# Reading a Binder's Interface, One Swap at a Time

## The target and its site

The target is a GrpB family protein from Priestia; the chain shown may be only one domain of it. The binder is a minibinder of 92 residues, a small protein built mostly of helices.

Target sequence: MRKIVQYETKWSLLYQMEKEALLNTLKDFSVDIEHIGSTSVPGLAGSPIVDILIGVKREEDINEVRAILKNKSHVYVAEKEMFVLLKEGVPAAHYPPIMTAKNARKLIPHDARRSHVYVTVSESPYWNERINFREQLRSSERARKNMKV

Starting binder sequence: MKLSELAYKITEIDPFFMDQVIDEAIALSGDDLIGLDEDEIEEKAIEILFEKGIEPNTEILKYLLKHAYEFLKNQGEEELAEEAYKYYKELQ

Backbone model:
């Protein structure tokens, strides 16, 4: 069941733990890793699923990075180029490593999900759009807070 | 069809579309979503993004409609893809 909650400072800590694990898994690659989505915006209410954007610095590395993530961990949703990372205690082997967007939505409860991981090329249009959106949210949240004075 | 009706039809085909709608609605008015149950969250998010139609929504709507159009085309949903494209063009 989806739930929207007040901002929790632990979301930043969970992101840092996920980032460290991803950097270790991908240690042979040159990557950028960013916290995106509502949980990356201090003070903003949100769903407690951490969104993570990985940018490969060399475009030729992207397919190998995706293959490593598909085979080592969790569920890949090809239509969205997205990995669903499951919470501790949820058996990842219980799910197929590749699912359609429809089946992932139907069969993987939101409260079983720890994070969503996206892989793109660093500095690509998709990368820039997601980073710019995060910065717009951060700026807008600061403006909202100031207007309530 | 109405933009909000289109959004619900897209959700029937792309089950992650509602997740994107909710995430974007949180960015605009997340306080309005706290304490609501799941059905109410979905209805409110659609209202925030697709029914109000006011300036803060325009860039977000363009983003959502462009990606929905591309997904619908890839799924062979030509009629819905054309409807999404029409709305996208109107926002240009």
């Amino acid at each position: 069941m989806r739930k929207i909650v007040q901002y929790e400072t632990k979301w930043s800590l969970l992101y840092q733990m996920e980032k460290e694990a991803l950097l270790n898994t991908l240690k042979d690659f040159s990557v950028d890793i960013e916290h995106i989505g509502s949980t990356s915006v201090p003070g903003l209410a949100g769903s407690p699923i951490v969104d993570i954007l990985i940018g490969v610095k060399r475009e030729e590395d992207i397919n190998e990075v995706r293959a490593i993530l598909k085979n080592k961990s969790h569920v890949y949703v090809a239509e969205k180029e997205m990995f669903v990372l499951l919470k501790e205690g949820v058996p990842a082997a219980h799910y197929p490593p590749i699912m359609t967007a429809k089946n992932a939505r139907k069969l993987i409860p939101h409260d079983a999900r720890r994070s969503h991981v996206y892989v793109t090329v660093s500095e690509s249009p998709y990368w820039n759009e997601r980073i710019n959106f995060r910065e717009q949210l951060r700026s807008s949240e600061r403006a909202r807070k100031n207007m309530k004075v | 069809m109405k933009l909000s009706e289109l959004a619900y039809k897209i959700t029937e085909i792309d089950p992650f579309f509602m997740d994107q709608v909710i995430d974007e609605a949180i960015a605009l008015s997340g306080d309005d979503l706290i304490g609501l149950d799941e059905d109410e969250i979905e209805e409110k998010a659609i209202e925030i993004l697709f029914e109000k139609g006011i300036e803060p929504n325009t860039e977000i709507l363009k983003y959502l409609l462009k990606h929905a159009y591309e997904f619908l085309k890839n799924q062979g949903e030509e009629e819905l893809a054309e409807e999404a494209y029409k709305y996208y063009k109107e926002l240009q």

The target's site combines three kinds of surface. One is basic, with Arg2 in a loop and Lys80 and Arg105 in helices. One is greasy and made of loops, with Ile4, Val5, Leu44 and Ala45. The third is a long helical stretch from Tyr126 to Arg144, where Phe133 and Leu137 sit among polar and charged neighbours such as Glu129, Arg130 and Gln136.

Each trial applies one or more swaps to the running best, the best design so far. A swap is carried forward only if the new design ranks better. Structures and outcomes here are all computed; no experiment has tested any of them. The starting design has no pose the model is confident about, so its contacts cannot be read residue by residue. Try guessing each outcome from the swap before reading on.

## The acidic side chains of helices 2 and 3

Trial 1 makes two swaps in the binder, Asp19Asn in helix 2 and Glu38Ala in helix 3. Model output for the pair: impaired binding to the target. The running best stays as it was. Neither the old pose nor the new one is confident, so no contact can be compared. Both swaps remove a negative charge, and a plausible reason is that a site containing Arg2, Lys80 and Arg105 favors acids. The trial cannot say which swap matters more.

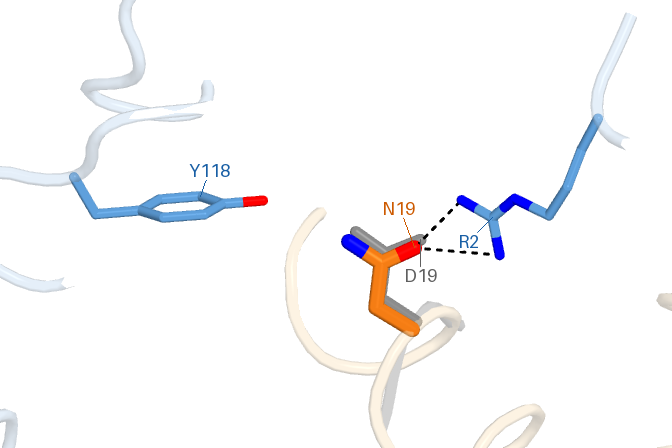
Asp19Asn in close-up, with the old side chain gray, the new one orange and target residues Arg2 and Tyr118 blue; the old binder is laid onto the new pose. Only one of the repeated predictions is pictured each time, with dashes for its possible hydrogen bonds; some don't hold up in repeat predictions, and the text doesn't count them.

Trial 2 makes a single swap at the same helix 2 position, Asp19Arg. Under this swap, the interface with the target is predicted to become weaker, and the running best is unchanged. There is again no confident pose before or after. Here the charge is reversed rather than removed, and the likely problem is repulsion between a new arginine and the basic residues of the target. Because the swap is made alone, the predicted loss belongs to position 19.

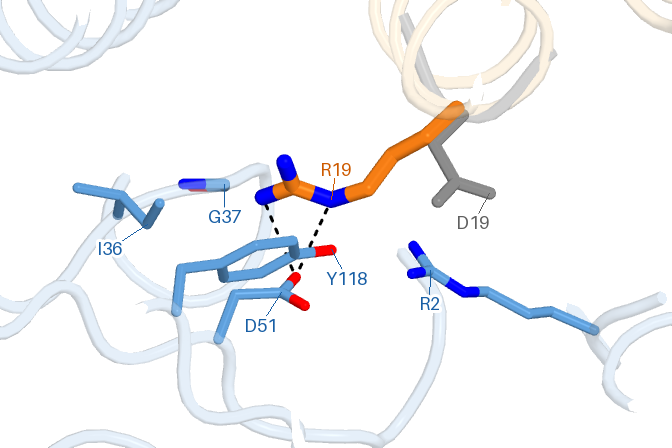
Asp19Arg in close-up, with target residues Arg2, Ile36, Gly37, Asp51 and Tyr118; the old binder is laid onto the new pose.

Trial 3 combines Ile34Arg, in a binder loop, with Glu38Lys in helix 3. Binding-wise, the double variant is predicted to be impaired, so neither swap is carried forward. The poses stay uncertain on both sides of the comparison. Both swaps add positive charge, and one also gives up a greasy side chain. The loss would fit charge repulsion from the target's arginines and lysine, though the two effects cannot be separated.

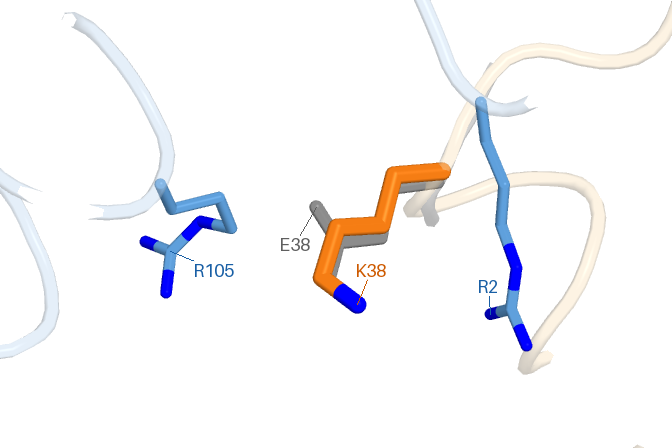
Glu38Lys in close-up, with target residues Arg2 and Arg105; the old binder is laid onto the new pose.

Trial 4 returns to Asp19Asn and pairs it with Leu28Val, also in helix 2. Carrying both, the binder is expected to attach to the target less firmly than the running best, which stays in place. No confident contacts exist for either residue, before or after. Asparagine is close to aspartate in size but has no charge, so the lost charge is again a reasonable suspect. Leu28Val merely trims a greasy side chain, and its share is unknown.

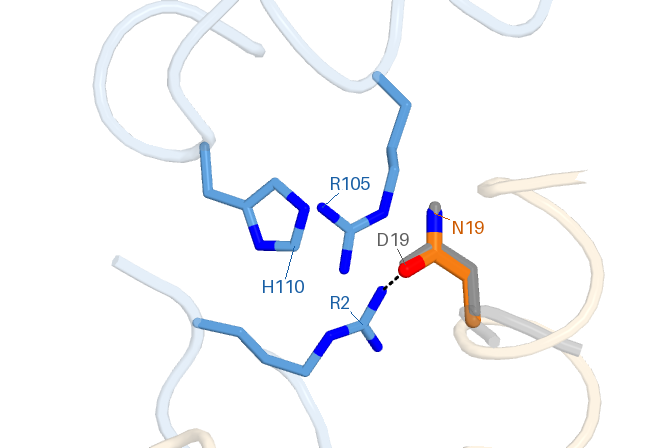
Asp19Asn in close-up, with target residues Arg2, Arg105 and His110.

## The greasy faces of helices 2 and 4

Trial 5 makes three swaps: Ile26Leu in helix 2, and Ile60Leu and His67Phe in helix 4. According to the structural model, the trio increases binding to the target, and all three are carried forward. The model now also offers a confident pose. In it, the binder's Leu26 rests against the target's Ile4, Leu44 and Ala45; Leu60 lies against Phe133, Gln136 and Leu137; and Phe67 covers Glu129 and Arg130. The new side chains are all greasy, which suits the apolar parts of these surfaces. The credit belongs to the set, since no swap is tried alone here.

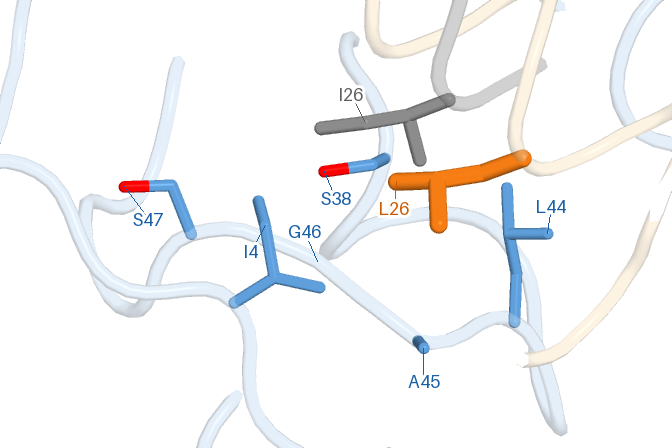
Ile26Leu in close-up, with target residues Ile4, Ser38, Leu44, Ala45, Gly46 and Ser47.

Trial 6 changes Asp23His in helix 2 and Phe71Leu in helix 4. The predicted interface of this variant is likely far worse than that of the running best, and neither swap is kept. In the running best, Asp23 packs against the target's Leu137, while Phe71 only grazes Glu79. With both swaps the confident pose is gone, so no replacement contacts can be named. Histidine is bulkier than aspartate and lacks its firm negative charge, which may disturb the fit near Leu137. Phe71 has little contact to lose, but its part is not isolated.

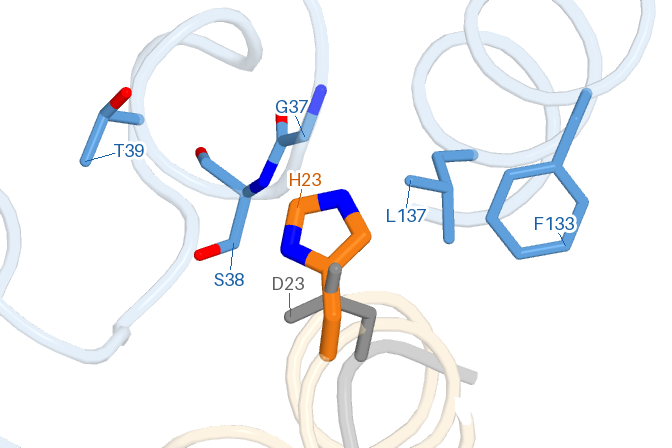
Asp23His in close-up, with target residues Gly37, Ser38, Thr39, Phe133 and Leu137; the variant is laid onto the earlier design's pose.

Trial 7 brings together Phe16Tyr in helix 2 and Glu70Ala and Gln75Glu in helix 4. Model output for the three: strongly impaired binding to the target, so the running best holds. Before the swaps, Phe16 packs against the target's Lys80, Glu70 sits near Glu129 with the same negative charge, and Gln75 has no lasting contact. Afterwards no pose is confident. Removing Glu70's charge looks helpful on paper, yet the set fails in the prediction. The old contacts do not explain so large a drop.

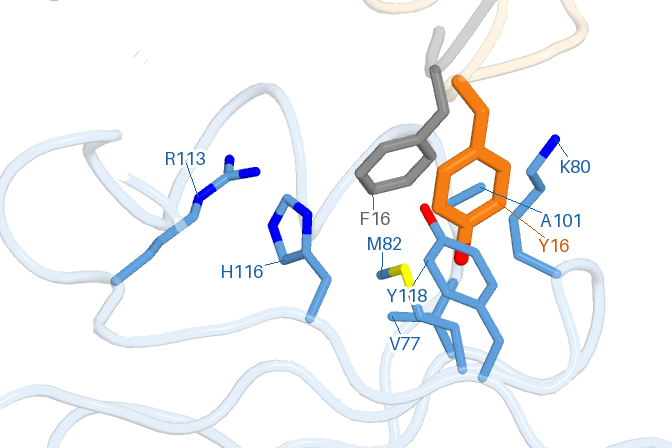
Phe16Tyr in close-up, with target residues Val77, Lys80, Met82, Ala101, Arg113, His116 and Tyr118; the variant is laid onto the earlier design's pose.

Trial 8 pairs Asp14Ser, in a loop, with Ala27Ser in helix 2. Under these swaps, the interface with the target is predicted to become much weaker, and neither goes forward. In the running best, Asp14 has no lasting target contact. Ala27 lightly touches the target's Leu44, Leu137, Ser140, Glu141 and Arg144. The confident pose disappears with the swaps. Serine is only slightly larger than alanine but is polar, which may sit poorly beside the two leucines. That is a guess about one half of a pair.

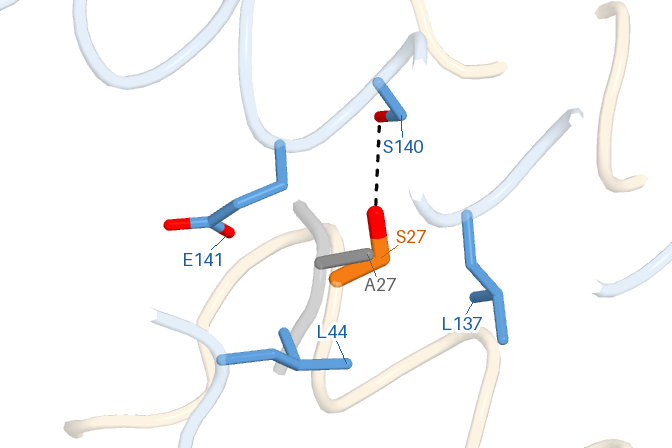
Ala27Ser in close-up, with target residues Leu44, Leu137, Ser140 and Glu141.

## Helix 4 against the target's long helix

Trial 9 makes one swap, Tyr63Phe in helix 4. Binding-wise, the variant is predicted to be about unchanged, and the running best keeps its tyrosine. Tyr63 packs against the target's Glu129, Asn132, Phe133 and Gln136; Phe63 keeps all of these except Glu129. Elsewhere, Asp14 now packs on Lys80, and Pro15 packs on Lys102 and makes a backbone hydrogen bond to Arg105, while Glu38 loses its packing on Met1. The two side chains share an aromatic ring, which seems to be the part that counts, with the hydroxyl adding little.

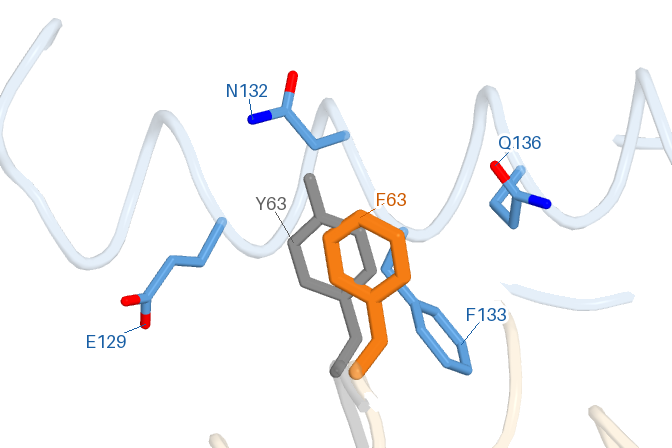
Tyr63Phe in close-up, with target residues Glu129, Asn132, Phe133 and Gln136.

Trial 10 installs three tyrosines: Ile41Tyr in helix 3, and Leu60Tyr and Phe71Tyr in helix 4. Carrying them, the binder is expected to attach to the target far less firmly, so none is kept. In the running best, Ile41 packs on the target's Ile4, Leu60 on Phe133, Gln136 and Leu137, and Phe71 barely reaches Glu79. The variant has no confident pose. Tyrosine is larger and more polar than isoleucine or leucine, so it may not fit where they pack. Which swap does the most harm stays open.

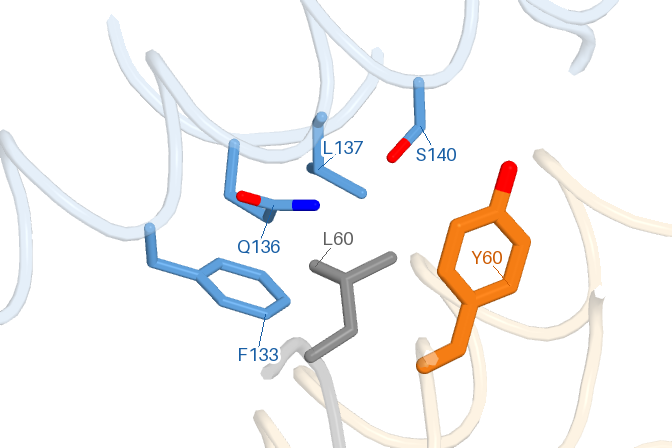
Leu60Tyr in close-up, with target residues Phe133, Gln136, Leu137 and Ser140.

Trial 11 tests Leu26Lys in helix 2 together with Phe67Ala in helix 4. According to the structural model, the pair strongly decreases binding to the target, and the running best remains. Leu26 had been packing on Ile4, Leu44 and Ala45, and Phe67 on Glu129 and Arg130. No confident pose survives. One swap puts a charge among greasy target residues, and the other cuts a large ring down to a methyl group. Either could plausibly hurt, and the trial does not divide the blame.

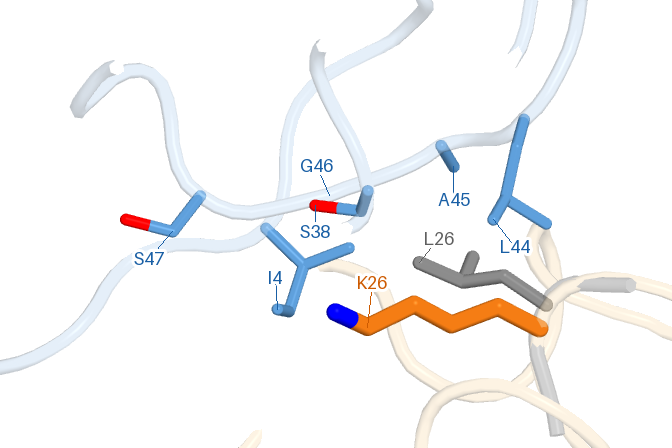
Leu26Lys in close-up, with target residues Ile4, Ser38, Leu44, Ala45, Gly46 and Ser47.

## Helix 2 beside Phe133 and Leu137

Trial 12 combines Glu12Lys in helix 1 with Glu24Ala in helix 2. The predicted interface is likely far better than that of the running best, and both swaps are carried forward. Position 12 has no lasting target contact before or after. Position 24 lightly touches the target's Phe133 and Leu137 in both designs. Nearby, Ala27 now packs on Leu137 and Leu64 on Phe133, while Pro15 trades Ala101 for Glu79. Removing a charge beside two greasy residues may help, but the direct contacts hardly change and the pair is never split.

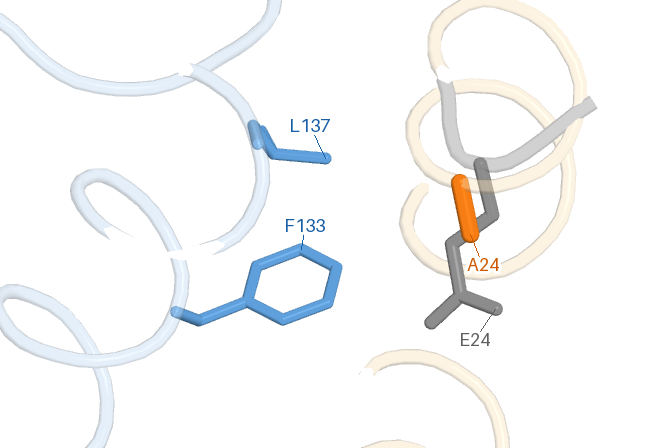
Glu24Ala in close-up, with target residues Phe133 and Leu137.

Trial 13 makes three swaps: Ala27Val in helix 2, Gly30Asp in a loop and Glu70Asp in helix 4. Model output for the set: strongly impaired binding to the target, so all three are dropped. In the running best, Ala27 packs on Leu137, Gly30 skims Ala45 and Arg144, and Glu70 still faces the like charge of Glu129. The confident pose is lost. Valine and aspartate are both bulkier than the residues they replace at 27 and 30, so crowding is a possible cause. Glu70Asp keeps the negative charge.

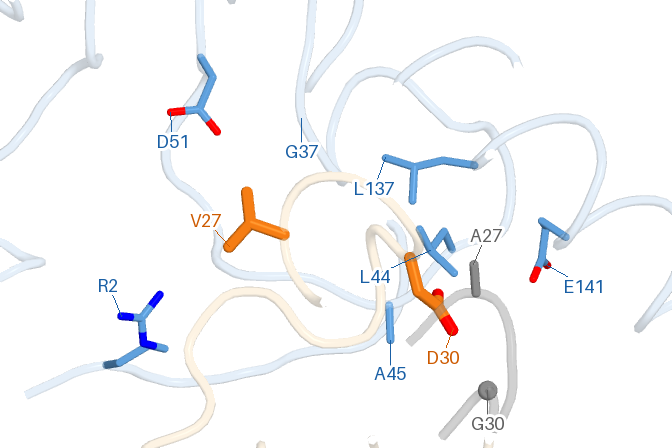
Ala27Val and Gly30Asp in close-up, with target residues Arg2, Gly37, Leu44, Ala45, Asp51, Leu137 and Glu141; the variant is laid onto the earlier design's pose.

## Helix 3 and Arg105

Trial 14 makes one swap, Glu42Leu in helix 3. Under it, the interface with the target is predicted to become neither clearly stronger nor weaker, and the running best keeps its glutamate. Glu42 forms a salt bridge with the target's Arg105; Leu42 has no lasting contact at all. Pro15 also loses its packing on Glu79. Leucine cannot replace the charge pairing, yet the ranking barely moves, which suggests that this salt bridge contributes little to the prediction.

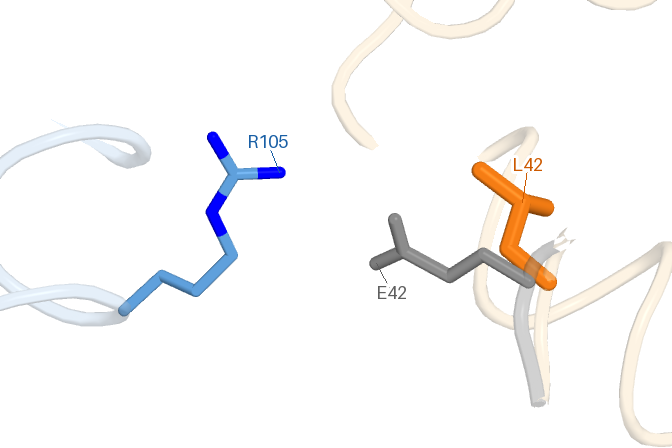
Glu42Leu in close-up, with target residue Arg105.

## Position 60 against Phe133

Trial 15 makes one swap, Leu60Val in helix 4. Binding-wise, the variant is predicted to be strongly impaired, and leucine stays. Leu60 packs on the target's Phe133, Gln136 and Leu137. Val60 merely brushes Phe133 and loses the other two. Valine is just as greasy but smaller, so the likely shortfall is reach and not polarity. With nothing else changed, the predicted loss can be assigned to this position.

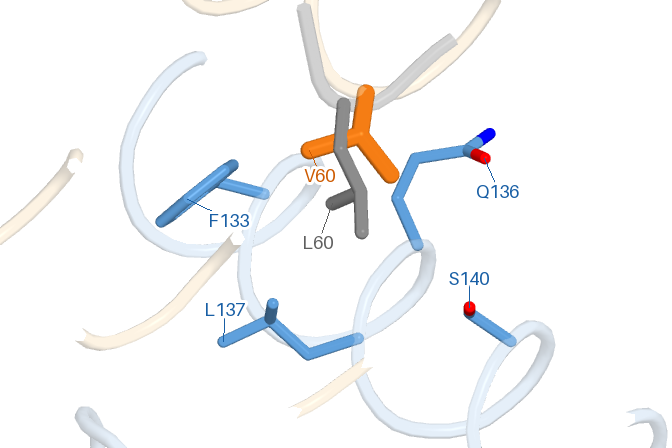
Leu60Val in close-up, with target residues Phe133, Gln136, Leu137 and Ser140.

## Helix 1

Trial 16 makes one swap, Thr11Val in helix 1. Carrying it, the binder is expected to attach to the target more firmly, and the swap is carried forward. Neither Thr11 nor Val11 has a lasting contact with the target. Other residues shift: Pro15 packs on Ala101 again instead of Glu79, and the side chain of Glu38 gains a hydrogen bond to the backbone of the target's Met1. Any benefit must therefore be indirect, and the contacts do not show how it arises.

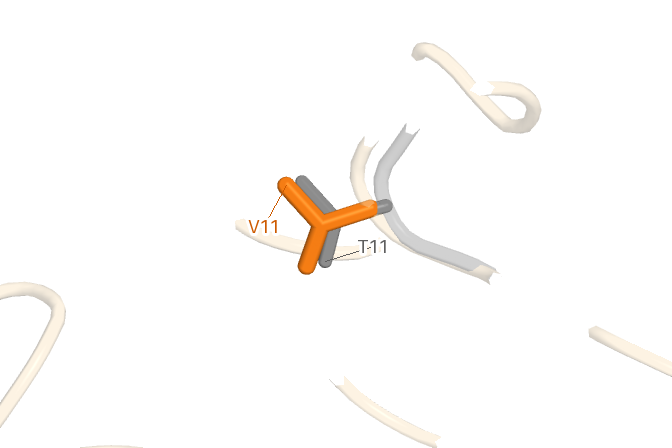
Thr11Val in close-up; no target residue is close enough to be drawn.

## The complete interface

The overall best is the design from trial 16. It carries Thr11Val, Glu12Lys, Glu24Ala, Ile26Leu, Ile60Leu and His67Phe, and is predicted to bind far better than the start, with a confident interface.

Final binder sequence: MKLSELAYKIVKIDPFFMDQVIDAALALSGDDLIGLDEDEIEEKAIEILFEKGIEPNTELLKYLLKFAYEFLKNQGEEELAEEAYKYYKELQ

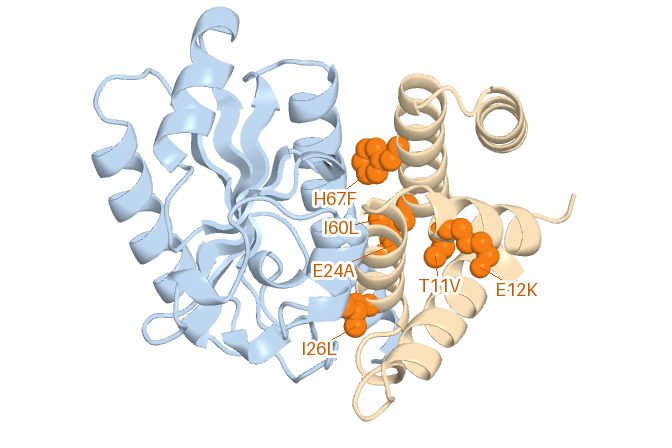
The whole final complex, with the target pale blue, the binder pale orange, and the side chains that differ from the start shown as orange spheres.

## What this target wants from a binder

The predictions favor negative charge facing the target's basic residues. In the final model, Asp19 forms salt bridges with Arg2 and Lys80, and Glu38 pairs with Arg105. Every swap tried at 19 ranks worse, and Asp19Arg does so alone. Both swaps at 38 also rank worse, though always in company. Not every acid is equally important: Glu42 also pairs with Arg105, yet replacing it changes little.

They also favor greasy side chains of the right size. Leucine at 60, against Phe133, Gln136 and Leu137, is the best supported, since valine alone costs a great deal. Leucine at 26 suits Ile4, Leu44 and Ala45, and Ile34 and Ile41 extend the contact with Ile4. Phenylalanine at 67 covers Glu129, Arg130 and Phe133. Position 63 wants an aromatic ring, with or without the hydroxyl. Evidence at 26, 34, 41 and 67 comes only from combined swaps, so it is weaker.

Small residues seem to suit helix 2 where it runs close to the target. Alanine at 27 fits beside Leu137, and both serine and valine there appear only in losing sets.

What to avoid, as far as the predictions go, is positive charge near Arg2, Lys80 and Arg105, charge among the greasy loop residues, and trimming or enlarging Leu60. Glu70 remains an open question: it sits near the like-charged Glu129, but both attempts to change it came in losing sets. Finally, positions without target contact still deserve attention, because Thr11Val improves the predicted ranking without touching the target.